User: How can a small protein grip a site that mixes exposed aromatic rings, charges of both signs and a strand's backbone? The target is a C39 family peptidase from Budvicia aquatica, and the starting design is a 64-residue minibinder.

Target: MALRYKPPPSTCGPASLATILARYGSTETEADIAVQAYSSSRGTENWYLARYAQRLGYQYHFLTETDIAKVPTPSIIGVNVNRLNRAGNPSRAGHFITLLDSRDGYHLIADSLSGLHRLTAEEFEQKYRYRGFVLHIMKAEG

Starting binder: MLKIKIESEYNKNGFLVVTAISNVGIEVPISFKKTDGSKYSDKEILGNKLFALRAIIREIEEAQ

Reply: It has to cover the rings while giving the polar groups partners. Here a binder strand pairs with the target's backbone at Phe62 and Thr64, and a binder helix lies across the target's Glu45, Trp47, Tyr48 and Arg51. All structures and outcomes here are predicted, not measured. Each variant is compared with the template, the best design so far.

User: Suppose the binder's Phe15 changes to Ile. Is that a predicted upgrade for binding?

Reply: No, a large downgrade. Phe15, on a strand, rests against the target's His61, which Ile hardly reaches. Binder Thr35 also loses a hydrogen bond to target Thr64. The ring's reach probably matters.

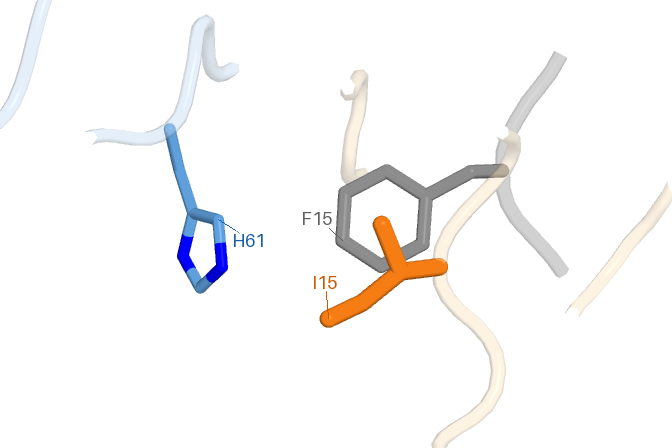
Phe15 to Ile beside His61, with the old side chain gray, the new one orange and target residues blue. Dashes in these pictures mark polar contacts in a single prediction; the discussion ignores those that don't recur across predictions.

User: Which direction does predicted binding move with Phe51 to Tyr?

Reply: Sharply downward. This helix residue touches the target's Asn46, Trp47 and Phe62. Tyr keeps only Trp47, adding a hydrogen bond to its backbone. Accommodating the hydroxyl may pull the ring from its other partners.

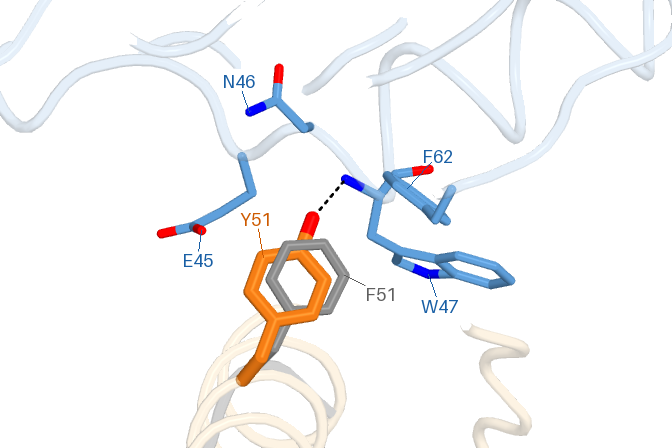
Phe51 to Tyr, with target Glu45, Asn46, Trp47 and Phe62.

User: Is Tyr40 to Arg expected to bind more strongly or more weakly?

Reply: More weakly. At this loop position, Arg still hydrogen-bonds to target Thr64 but loses the ring's packing against it. New salt bridges elsewhere apparently fail to offset that and the loss of bonds to target Glu45 and Tyr48.

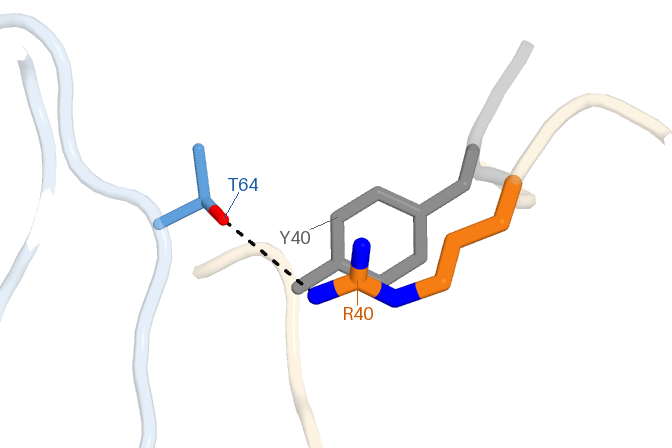
Tyr40 to Arg beside target Thr64.

User: Would Glu27 to Lys with Asn48 to His be a predicted upgrade?

Reply: Yes, an upgrade, and both substitutions enter the template. Neither binder position, one in a strand and one in the helix, touches the target consistently before or after. Contacts don't explain the gain, and neither substitution can be credited alone.

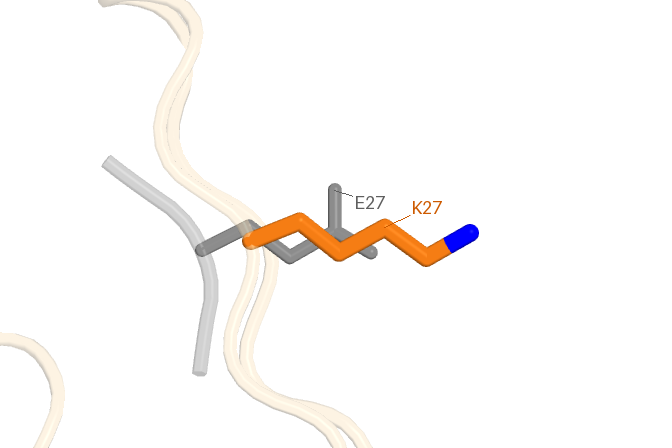
Glu27 to Lys, with no target residue close enough to draw.

User: Where does computed binding go with Ile21 to Val plus Arg58 to His?

Reply: Downward, so the template stays. Strand position 21 has no lasting target contact either way. In the helix, His58 still touches target Tyr48 but loses Arg's hydrogen bond to the backbone of target Tyr38. Binder Ala55 and Glu59 lose bonds to Tyr48 too. Shorter reach is a plausible cause, though Val21 may contribute.

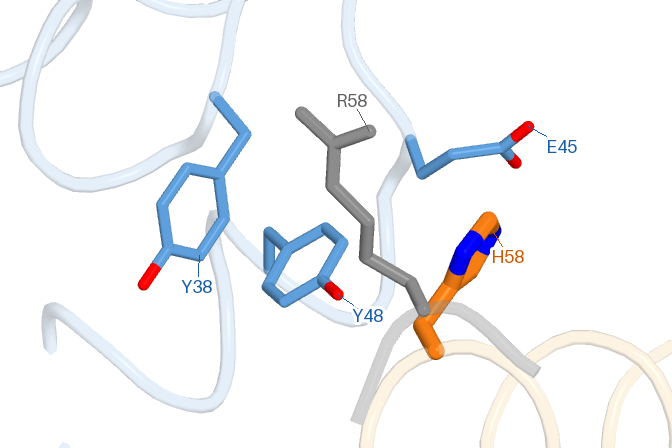
Arg58 to His, with target Tyr38, Glu45 and Tyr48.

User: Stronger or weaker in the prediction for Ala55 to Glu?

Reply: Much weaker. Ala55, in the helix, touches target Trp47 and hydrogen-bonds to target Tyr48 through its backbone. With Glu, the binder has no reliable placement, so new contacts can't be read. A carboxylate may be unwelcome beside those rings and the target's Glu45.

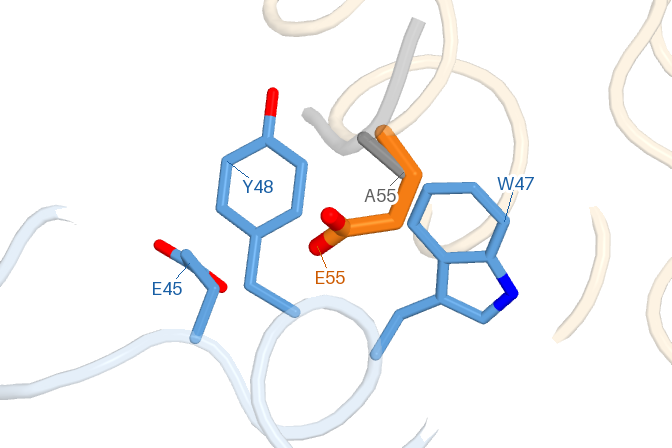
Ala55 to Glu, with target Glu45, Trp47 and Tyr48.

User: Suppose Lys33 becomes Gln and Glu62 becomes Trp. A predicted upgrade?

Reply: No, a large downgrade. Trp keeps Glu's contact with target Tyr38 and adds Tyr48. But position 33 loses its backbone bond to target Phe62, keeping only Thr64, and binder Phe15 leaves target His61. The strand pairing may be loosening, though either substitution could be responsible.

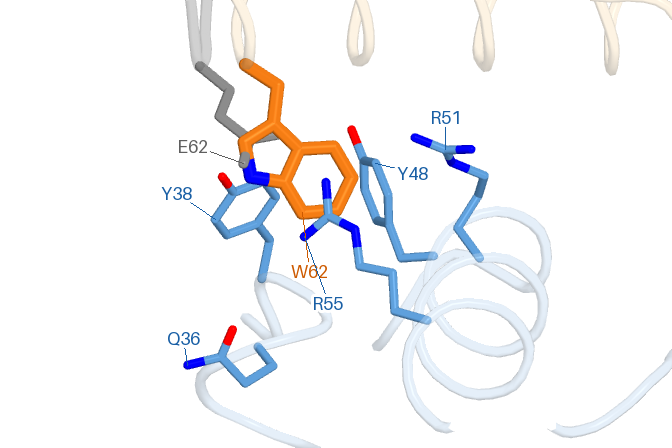
Glu62 to Trp, with target Gln36, Tyr38, Tyr48, Arg51 and Arg55.

User: Which way does modelled binding move with Ala55 to Leu and Glu59 to Tyr?

Reply: Downward. Leu touches the target's Glu45, Trp47 and Tyr48. One helical turn along, Tyr59 meets Trp47 but gives up Glu's contacts with Tyr48 and its salt bridge to target Arg51. Binder Phe51 loses all its partners. The two larger side chains may together displace the helix.

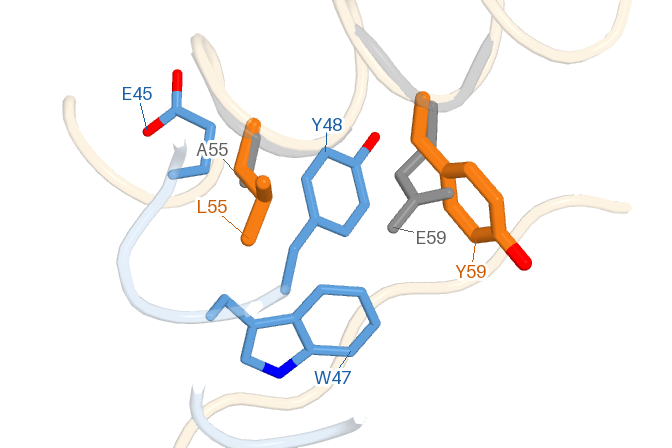
Ala55 to Leu and Glu59 to Tyr, the old binder laid onto the new pose, with target Glu45, Trp47 and Tyr48.

User: Is Pro29 to Tyr predicted to be stronger or weaker?

Reply: Far weaker. Either residue only grazes target Trp47, so local contacts explain little. Yet the binder's helix loses bonds to target Glu45 and Tyr48, suggesting that proline helps shape its strand and position the helix indirectly.

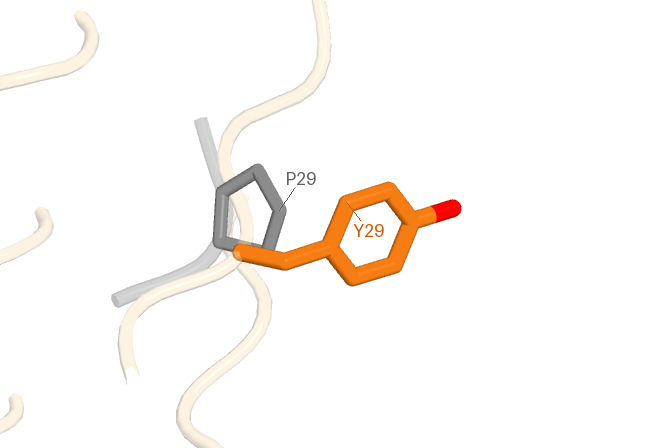
Pro29 to Tyr, with no target residue close enough to draw.

User: Would Ser31 to Gln with Glu59 to Arg upgrade predicted binding?

Reply: No, it is a downgrade. Strand position 31 merely brushes target Phe62 in both forms. Arg59 replaces the salt bridge to target Arg51 with two neighbouring positive charges. Repulsion is the likely cost, although the substitutions aren't separated.

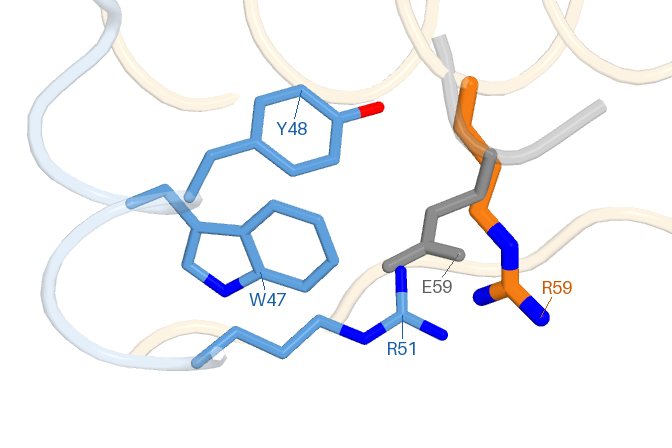
Glu59 to Arg, with target Trp47, Tyr48 and Arg51.

User: Which direction does computed binding take with Ala55 to Met?

Reply: Upward, and Met55 joins the template. It keeps the contact with target Trp47 and reaches target Glu45, while binder Glu59 now touches Trp47 too. Backbone bonds to target Tyr48 are lost, as are binder Phe51's contacts with target Asn46 and Phe62. A flexible, uncharged chain seems to fill this space well enough to compensate.

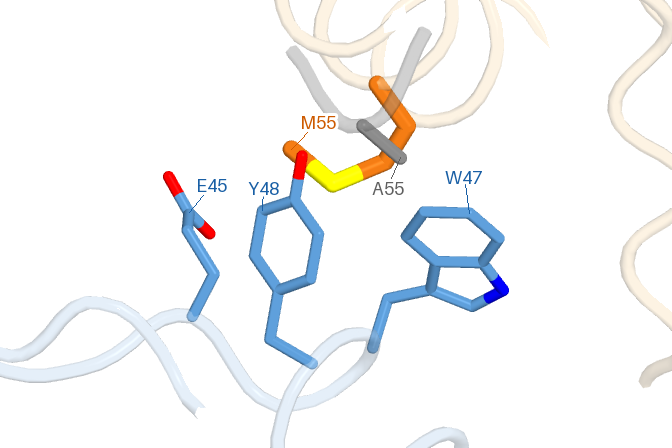
Ala55 to Met, with target Glu45, Trp47 and Tyr48.

User: Stronger or weaker, as modelled, for Met55 to Arg with Glu59 to His?

Reply: Much weaker. Arg55 keeps Met's contacts and forms a salt bridge with target Glu45, as does binder Arg58, while binder Arg54 loses its own. His59 holds target Tyr48 but loses Trp47 and the bridge to Arg51. The new charge pairs apparently don't repay those losses.

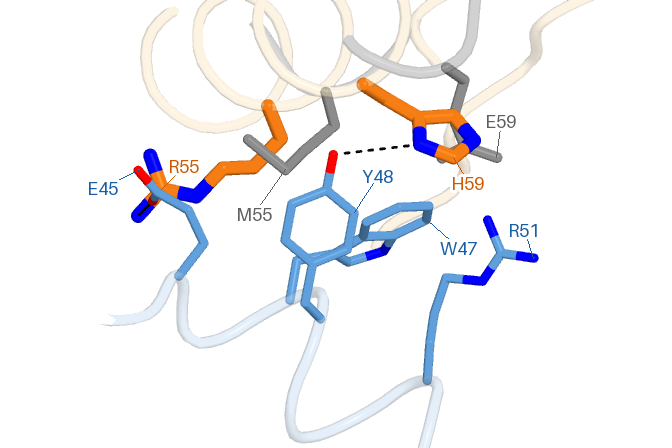
Met55 to Arg and Glu59 to His, with target Glu45, Trp47, Tyr48 and Arg51.

User: Suppose Arg58 becomes Gly. Is an upgrade expected?

Reply: No, a large downgrade. Arg lies against the target's Tyr38 and Tyr48, whereas Gly scarcely meets Tyr48, and binder Glu59 loses its hydrogen bond there. As with His58, reach seems to be missing, and glycine may also destabilize the helix.

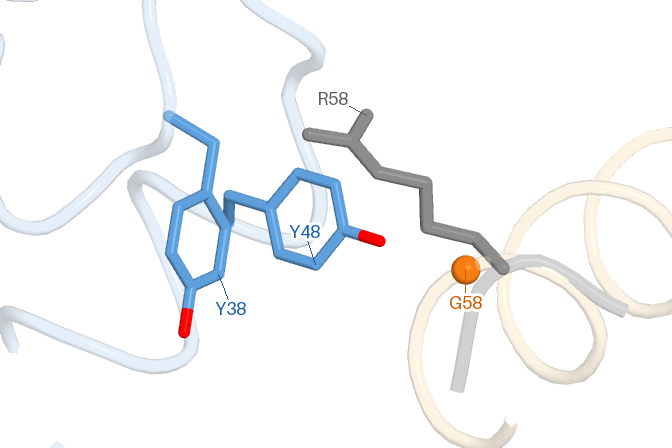
Arg58 to Gly, with target Tyr38 and Tyr48.

User: Where does predicted binding move with Phe32 to Trp?

Reply: Upward, so Trp32 is carried forward. Both rings sit against target Phe62 from the binder's pairing strand. The broader indole may cover it better, but no new contact accounts for the gain.

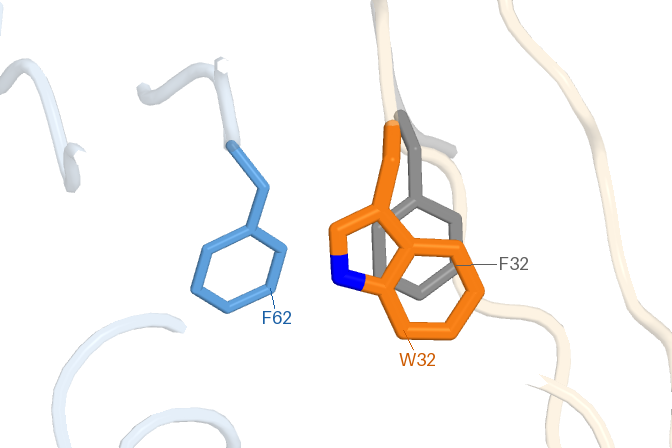
Phe32 to Trp beside target Phe62.

User: Is Met55 to Arg, on its own, predicted to be stronger or weaker?

Reply: Weaker. Arg touches target Trp47 and Tyr48, as Met does in this template, and bridges to target Glu45. But binder Arg54 again loses that bridge, and binder Arg58 loses its bond to target Tyr38. The neighbouring arginines probably compete for one carboxylate.

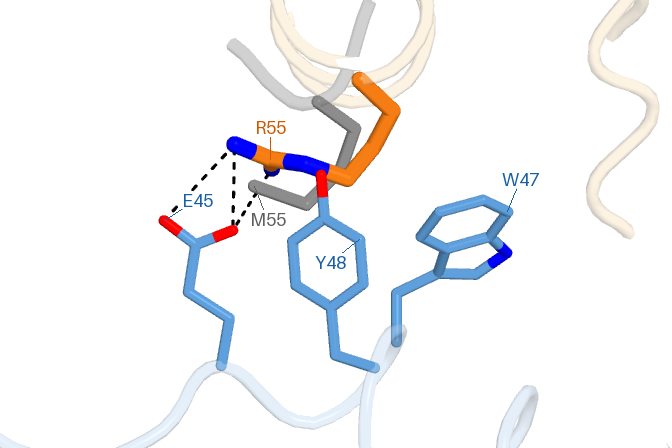
Met55 to Arg, with target Glu45, Trp47 and Tyr48.

User: Would Arg54 to Ser be an upgrade in the prediction?

Reply: No, a downgrade. Arg54 reaches from the helix to form a salt bridge with target Glu45, while Ser makes no lasting contact. Binder Arg58 also stops resting against target Tyr38. The long, positive side chain appears to anchor this part of the helix.

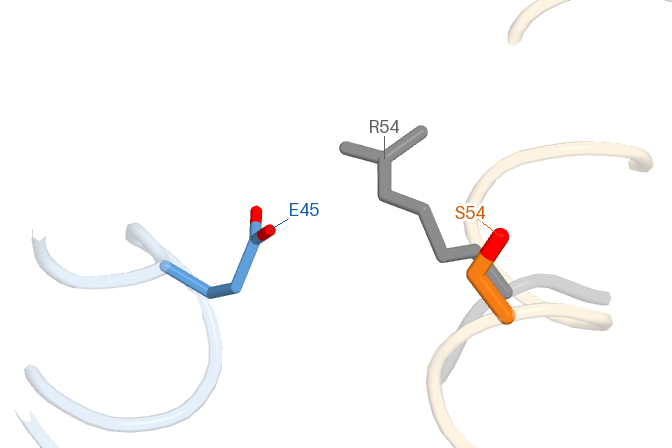
Arg54 to Ser beside target Glu45.

User: Which design is best overall?

Reply: The one combining Glu27 to Lys, Phe32 to Trp, Asn48 to His and Ala55 to Met. It is predicted to bind far better than the start, with a confidently modelled interface.

Final binder: MLKIKIESEYNKNGFLVVTAISNVGIKVPISWKKTDGSKYSDKEILGHKLFALRMIIREIEEAQ

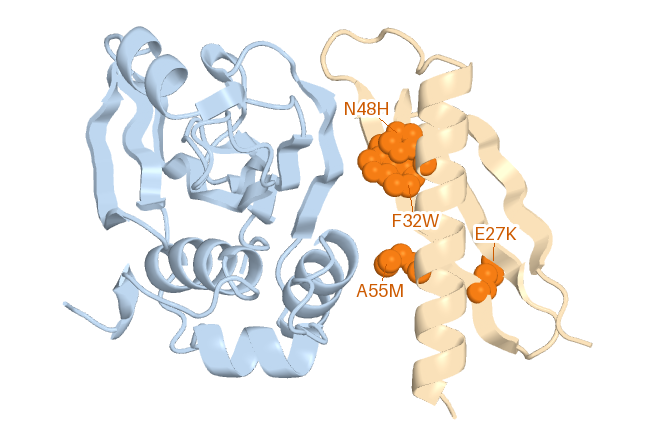
The final complex, target pale blue and binder pale orange, with side chains that differ from the start as orange spheres.

User: What does this target want from a binder?

Reply: The predictions favor a strand paired with the target's Phe62 and Thr64 through the backbone of binder Lys33 and Thr35. Around it, they favor rings: binder Phe15 against His61, Trp32 against Phe62 and Tyr40 against Thr64. Binder Val28, Ile30, Phe51 and a flexible, uncharged Met55 cover the target's Trp47.

Along the helix, they favor binder Arg54 opposite Glu45, a long Arg58 across Tyr38 and Tyr48, and probably an acidic Glu59 opposite Arg51, though position 59 only changes alongside other substitutions. They disfavor either charge at binder position 55, a hydroxyl on Phe51, Tyr in place of Pro29, and shorter side chains at 15, 54 or 58.